# Side-chain changes in a nanobody designed against a DUF2845 protein

The target is a DUF2845 domain-containing protein from Gammaproteobacteria: MKTLPCLFAATLLLASTANANTFRCESKLVSVGDRTVEVQRKCGEPASRNFIGYSETTSGRQEMQVEEWVYGPNNGMYHYLRFVGGRLSEIDSQRN

The starting binder is a nanobody of 118 residues: EVQLVESGGGLVQPGGSLTLSCAASGSISDFKMMAWYRQAPGKKRELVAGIFSDGIKIYMDSVKGRFTISRDNAKNSVYLQMNSLRAEDTAVYYCAARDERNLALYYWGQGTLVTVSS

The two are predicted to dock like this:
Amino acid sequence: MKTLPCLFAATLLLASTANANTFRCESKLVSVGDRTVEVQRKCGEPASRNFIGYSETTSGRQEMQVEEWVYGPNNGMYHYLRFVGGRLSEIDSQRN
Amino acid sequence: EVQLVESGGGLVQPGGSLTLSCAASGSISDFKMMAWYRQAPGKKRELVAGIFSDGIKIYMDSVKGRFTISRDNAKNSVYLQMNSLRAEDTAVYYCAARDERNLALYYWGQGTLVTVSS
Repeated sequence: MKTLPCLFAATLLLASTANANTFRCESKLVSVGDRTVEVQRKCGEPASRNFIGYSETTSGRQEMQVEEWVYGPNNGMYHYLRFVGGRLSEIDSQRN
Repeated sequence: EVQLVESGGGLVQPGGSLTLSCAASGSISDFKMMAWYRQAPGKKRELVAGIFSDGIKIYMDSVKGRFTISRDNAKNSVYLQMNSLRAEDTAVYYCAARDERNLALYYWGQGTLVTVSS
């Protein structure tokens, strides 16, 4: 009964990545679908930016740049934003 | 502990094809991204192709249209089909996995050598 299940529960929280449709930086809300310029205007310069590569459609007629921006840490929380074709496609928030 | 084991490298003539395989010791659905990197002598390691957990595939510009990344979750394996190989593709190819629970953490295989030479 006095085992450390709370420590394992805390580990599970670190293991549970949350994919969200929104991310709040200060008083402003960033949403999936926002353009890069809008995210930068709302949240400022990210801690890092990485060009990852090119994504193709099945037909191969469109090439979309894929980037990742990282915001944080804010209270130990990092926010990984993936942009496809200049639009925010995924927000992944987690403690490291 | 995650272990990645590459195979399929070798010597091939220009214009030829090779398939690289990467077997993972855990479920590959537990990774945010599986990827192939390569490093040629005297050059920095570079991303070649990646596949995200949501199925999005990415490629570096010089390999687009020639290389195809794929995965088989049942076999815990990721593949790189390399067609129309060129001398500039000569490198050690590394399988990499990005941890889903810590996106700053990558796991690496030991590499497999691909040599494209006539």

The site lies mostly on strands of the target. It offers a hydrophobic patch (Ile52, Tyr54, Val66), a basic Arg82, acidic groups (Glu63, Glu68, Glu90, Asp92), and the side chains of Tyr80 and Gln94. The nanobody meets it chiefly through its CDR2 and CDR3 loops. Numbering is sequential along each chain and follows no antibody scheme.

Nothing here is measured: every structure and outcome is a computed prediction. Each trial mutates the working design, meaning the best binder so far, and is compared with it.

## Trial 1: Leu103Gly

Leu103, in CDR3, rests against target Tyr80, Asp92 and Gln94, and makes a backbone hydrogen bond to Gln94. The binder with Leu103Gly is predicted to bind far less avidly than the working design. No reliable bound structure emerges. Glycine removes the side chain and frees the backbone, so lost packing and a looser loop may both contribute.

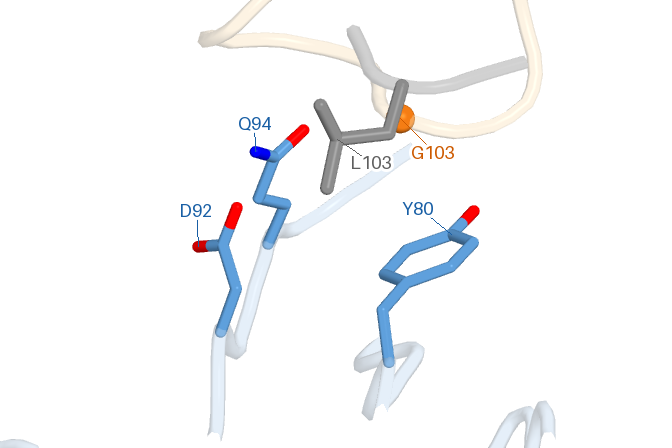
Leu103Gly beside target Tyr80, Asp92 and Gln94, with the old side chain gray, the new residue orange and target residues blue. Throughout, dashed lines are the polar contacts of just the one model drawn; some don't hold up in repeat predictions, and the text doesn't count them.

## Trial 2: Lys57Asn/Leu103His

Here Leu103His is examined together with a change at Lys57, a CDR2 residue that only grazes target Tyr54, Ser55 and Glu56. Predicted binding is diminished. The complex is too uncertain to show new contacts. A polar ring may be a poor substitute for leucine, but this trial cannot separate the two mutations.

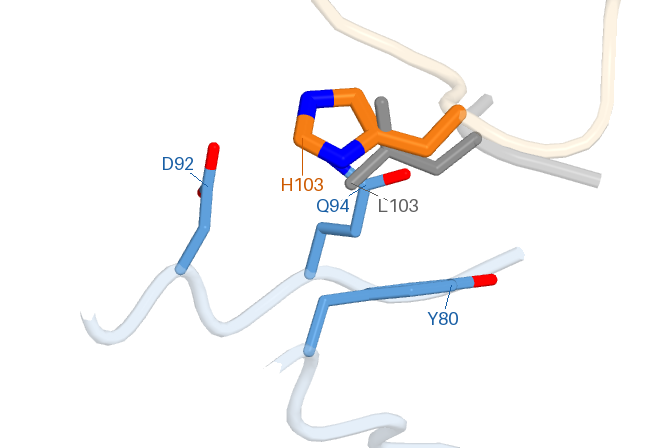
Leu103His with target Tyr80, Asp92 and Gln94.

## Trial 3: Lys57Met

The lightly engaged Lys57 now changes alone. In the Lys57Met variant, modelled recognition of the target is about equal to that of the working design. Methionine brushes the same target residues, suggesting that the positive charge matters little here. Lysine is retained.

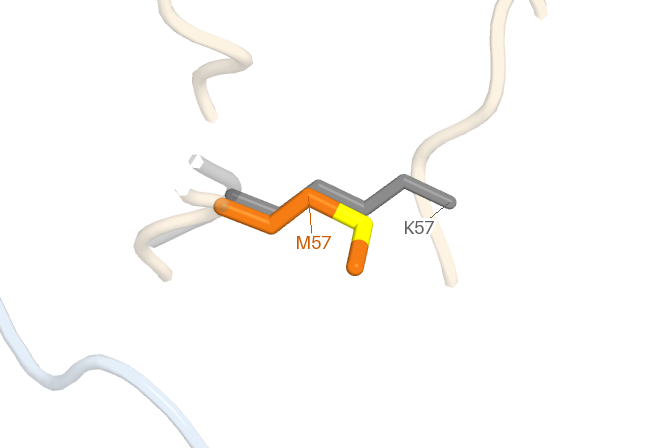
Lys57Met, with no target residue near enough to draw.

## Trial 4: Ile56Leu/Glu100Arg

Ile56, in CDR2, scarcely reaches target Ser55 and Arg82, while Glu100, in CDR3, makes a backbone hydrogen bond to target Gln94. For the Ile56Leu/Glu100Arg variant, we'd expect binding to be stronger than the working design's.

Leu56 packs against target Arg82, and Arg100 keeps the backbone bond. Leucine branches farther from the backbone than isoleucine, which may improve its fit, and the charge reversal may suit a site with several acidic groups. Either or both could be responsible, and the pair is carried forward.

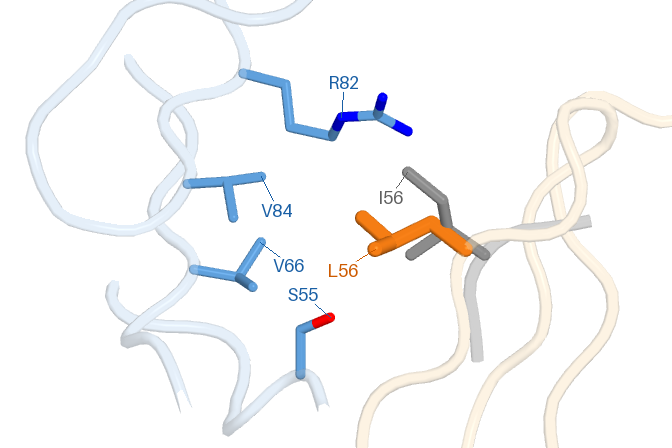
Ile56Leu with target Ser55, Val66, Arg82 and Val84.

## Trial 5: Tyr59Asn/Arg98Thr

Tyr59, in CDR2, hydrogen-bonds to target Tyr54, backbone to backbone. Arg98, in CDR3, forms a salt bridge with target Glu68. If the binder takes on Tyr59Asn/Arg98Thr, its engagement with the target is expected to be severely impaired. The variant cannot be placed with confidence. Threonine cannot supply the salt bridge, a plausible cause, although the change at 59 may contribute.

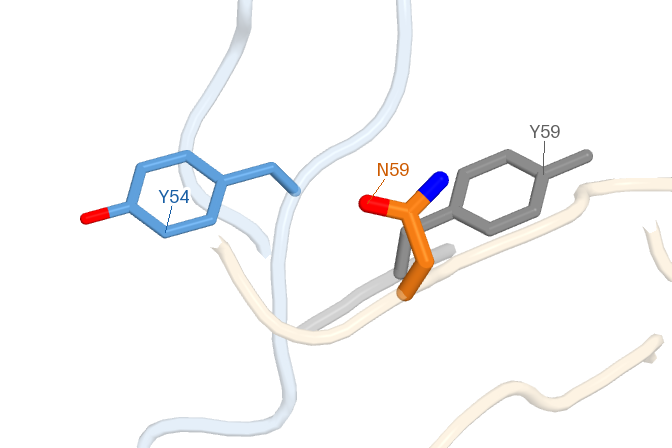
Tyr59Asn with target Tyr54.

## Trial 6: Asn102Tyr

In the working design, Asn102 of CDR3 makes a backbone hydrogen bond to target Gln94. The binder with Asn102Tyr is predicted to bind about as avidly as that design. Tyrosine only skims target Gln94 and Arg95, so the bond appears dispensable and the ring finds little to rest on. Asparagine stays.

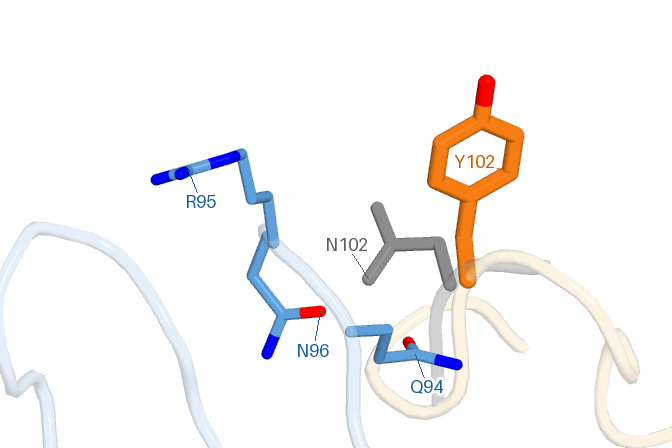
Asn102Tyr with target Gln94, Arg95 and Asn96.

## Trial 7: Lys57Asp/Arg98His

Here Lys57Asp/Arg98His is examined, altering both the peripheral lysine and the partner of target Glu68. Computed binding is greatly diminished, and no dependable complex results. Histidine is shorter than arginine and mostly uncharged at neutral pH, so the salt bridge is probably lost. Asp57 might also be repelled by target Glu56.

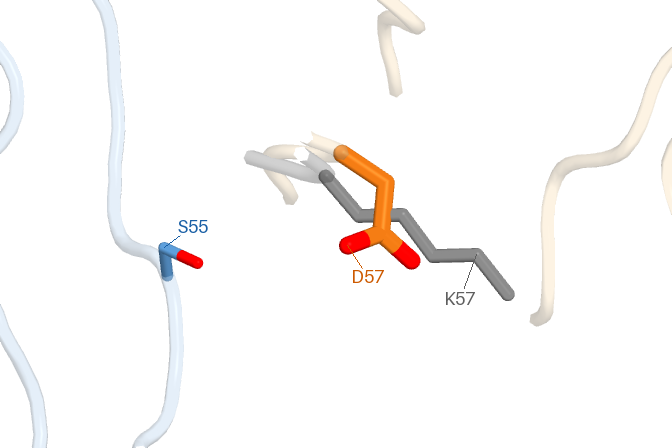
Lys57Asp with target Ser55.

## Trial 8: Asn102Asp

Asn102, with its backbone bond to target Gln94, now becomes an acid of similar shape. In the Asn102Asp variant, predicted recognition roughly matches that of the working design. Aspartate makes only glancing contact with target Gln94 and Asn96, again suggesting a tolerant position. The mutation is not kept.

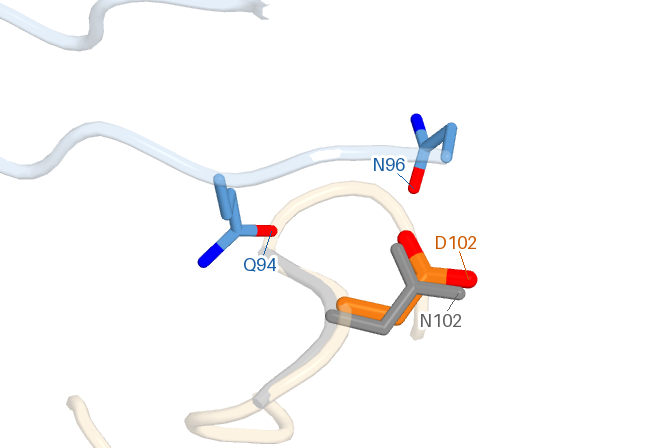
Asn102Asp with target Gln94 and Asn96.

## Trial 9: Leu105Arg

Leu105 lies in CDR3 and has no persistent contact with the target. For the Leu105Arg variant, we'd expect stronger binding than the working design's. Arginine has no persistent contact either, so the contacts do not explain the gain. An effect on loop shape or long-range electrostatics is conceivable. Arg105 joins the working design.

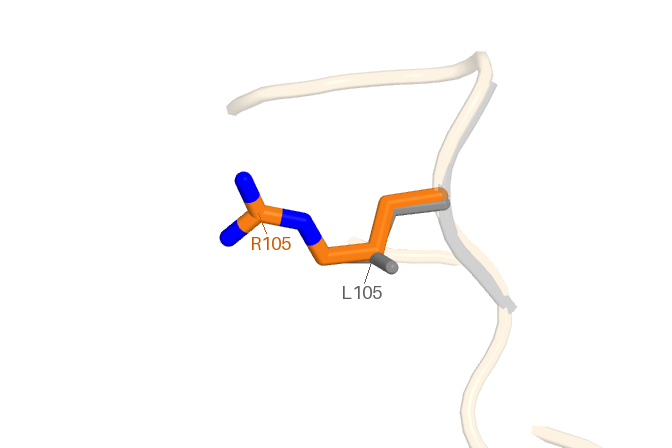
Leu105Arg, with no target residue close enough to show.

## Trial 10: Tyr59Gly

Tyr59 holds target Tyr54 through a bond between their backbones. If the binder takes on Tyr59Gly, its engagement is predicted to be essentially preserved. Glycine keeps that bond, although binder Lys64 stops packing against target Tyr54. An interaction made by backbone atoms can apparently survive removal of the ring. Tyrosine nevertheless remains in the working design.

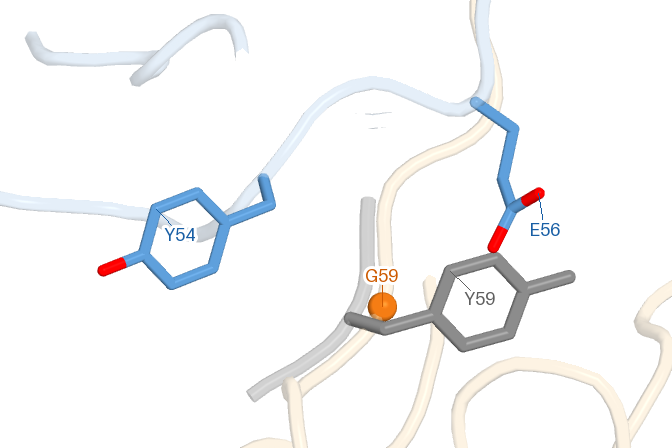
Tyr59Gly with target Tyr54 and Glu56.

## Trial 11: Leu56Val

Leu56 now lies against target Val66 and Arg82. The binder with Leu56Val is expected to bind less avidly than the working design. Valine makes only faint contact with target Ser55 and Arg82, as the original isoleucine does. Both branch at the beta carbon, which supports the inference that this position benefits from bulk farther out.

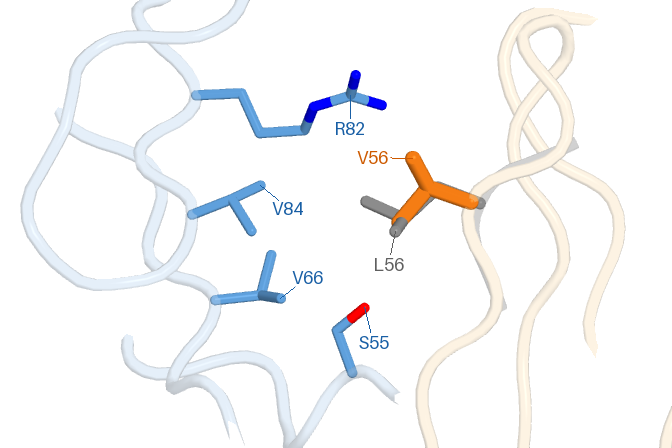
Leu56Val with target Ser55, Val66, Arg82 and Val84.

## Trial 12: Ile58Val

Here Ile58Val is examined, at a CDR2 position seated on target Ile52, Tyr54 and Val66. Modelled binding is enhanced by it. Valine keeps the same partners with one less carbon, so the contacts alone give no reason. The smaller side chain may settle onto the patch with less crowding. Val58 is carried forward.

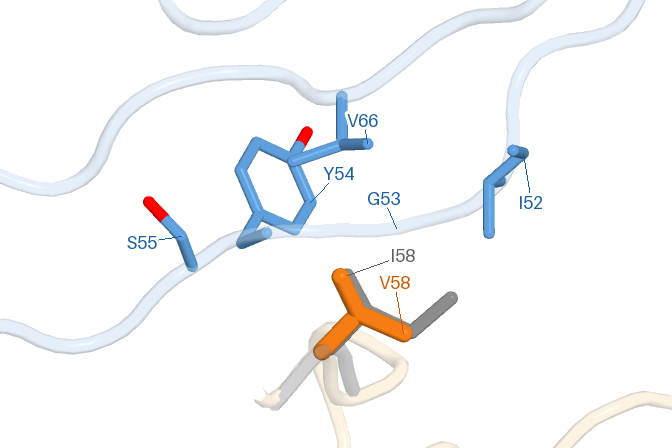
Ile58Val with target Ile52, Gly53, Tyr54, Ser55 and Val66.

## Trial 13: Leu103Gln

Leu103 still covers target Tyr80, Asp92 and Gln94. In the Leu103Gln variant, predicted recognition is poorer than in the working design. Glutamine packs against Tyr80 and Gln94 and hydrogen-bonds to Asp92, but gives up the packing on Asp92 and the backbone bond to Gln94. The new bond probably fails to repay those losses and the cost of stripping water from an amide.

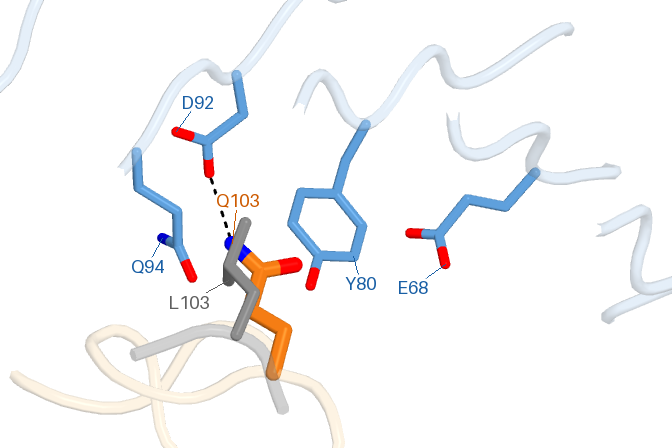
Leu103Gln with target Glu68, Tyr80, Asp92 and Gln94.

## Trial 14: Tyr59Gly/Leu103His

Tyr59 now leans on target Glu56 besides making its backbone bond, and Leu103 sits as before. For the Tyr59Gly/Leu103His variant, we'd expect binding to be weaker than the working design's.

Gly59 keeps the backbone bond. His103 keeps leucine's contacts and adds hydrogen bonds to target Asp92 and Gln94. Elsewhere, packing is lost between binder Phe52 and target Ile52, and between binder Lys64 and target Tyr54. Histidine is the likelier cause, since Tyr59Gly alone is about neutral, though in an earlier working design. Extra hydrogen bonds need not make a better interface.

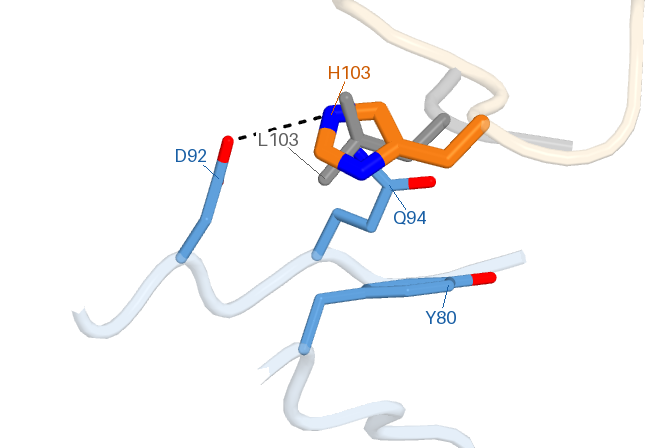
Leu103His with target Tyr80, Asp92 and Gln94.

## Trial 15: Phe52Met

Phe52, in CDR2, packs against target Ile52 and Arg82. If the binder takes on Phe52Met, its engagement is predicted to be impaired. Methionine hardly meets either residue. A flat, rigid ring probably offers them a broader surface than a flexible chain can.

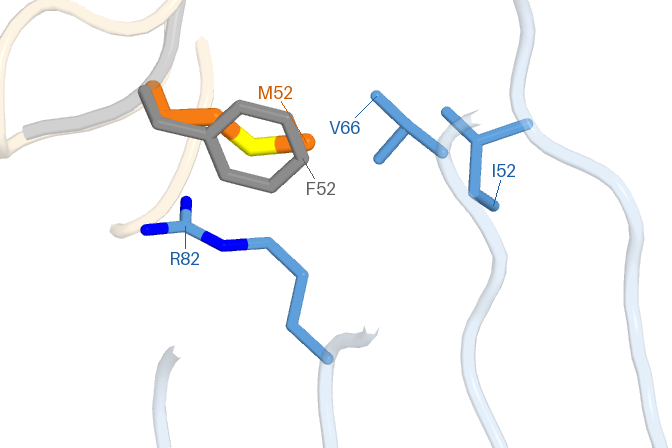
Phe52Met with target Ile52, Val66 and Arg82.

## Trial 16: Val58Gln/Tyr59Trp

Val58 occupies the hydrophobic patch, and Tyr59 contacts target Tyr54 and Glu56. The binder with Val58Gln/Tyr59Trp is predicted to bind far less avidly than the working design.

Gln58 only grazes the patch, and binder Phe52 and Lys64 lose their packing on target Ile52 and Tyr54, respectively. Trp59 keeps the backbone bond and spreads over target Tyr54, Ser55 and Glu56, while binder Leu56 gains packing on target Ser55. The weakened cover of the patch plausibly outweighs these gains, but neither mutation is tested alone.

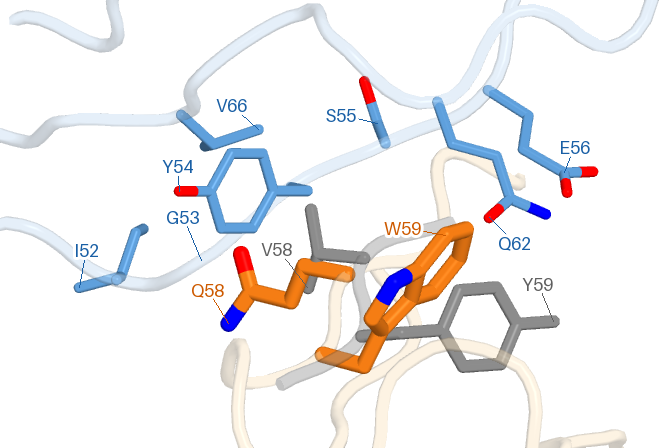
Val58Gln/Tyr59Trp with target residues including Ile52, Tyr54, Ser55, Glu56 and Val66.

## Trial 17: Asn102Asp

Here Asn102Asp is examined again, in a working design whose Asn102 only brushes target Gln94 and Asn96. Predicted binding is largely unaffected. Asp102 hydrogen-bonds to target Asn96, binder Phe52 gains packing on target Val66, and binder Lys57 gains a backbone bond to target Ser55. Why these additions bring no clear benefit is not evident from the contacts. Asn102 is retained.

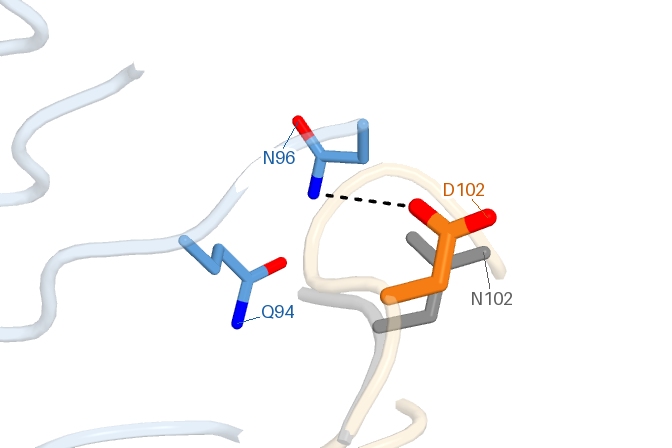
Asn102Asp beside target Gln94 and Asn96.

## The design with Ile56Leu/Ile58Val/Glu100Arg/Leu105Arg

The best design of the series is: EVQLVESGGGLVQPGGSLTLSCAASGSISDFKMMAWYRQAPGKKRELVAGIFSDGLKVYMDSVKGRFTISRDNAKNSVYLQMNSLRAEDTAVYYCAARDRRNLARYYWGQGTLVTVSS

It is predicted to bind far better than the starting nanobody, and its interface is modelled with confidence.

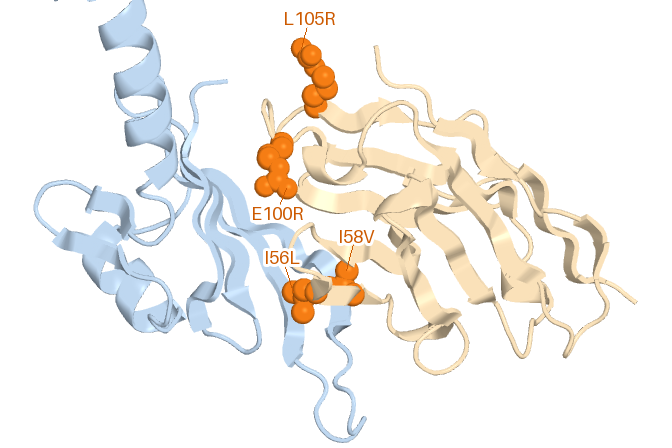
The whole final complex, with the target pale blue, the binder pale orange, and the side chains of Leu56, Val58, Arg100 and Arg105 as orange spheres.

## What this target wants from a binder

The predictions favor closely fitted nonpolar side chains. In CDR2, these are an aromatic ring at 52 against target Ile52 and Arg82, leucine at 56 reaching target Val66 and Arg82, and a compact valine at 58 on the hydrophobic patch. In CDR3, leucine at 103 is preferred over target Tyr80, Asp92 and Gln94.

Salt bridges surround this packing. Arginine at 98, paired with target Glu68, appears worth keeping, although it is only ever replaced alongside another mutation. The model also pairs binder Lys32 with target Glu90 and Asp92, binder Asp54 with target Arg82, and binder Lys64 with target Glu63, all untested. Binder positions 59 and 100 make backbone hydrogen bonds, arginine is favored at 105 without a steady contact, and 102 tolerates both replacements tried.

The predictions argue against removing the side chain at 103, shortening it at 56 or giving up the ring at 52. They also disfavor trading nonpolar packing for polar groups at 103 and probably at 58, even where the trade brings a new hydrogen bond.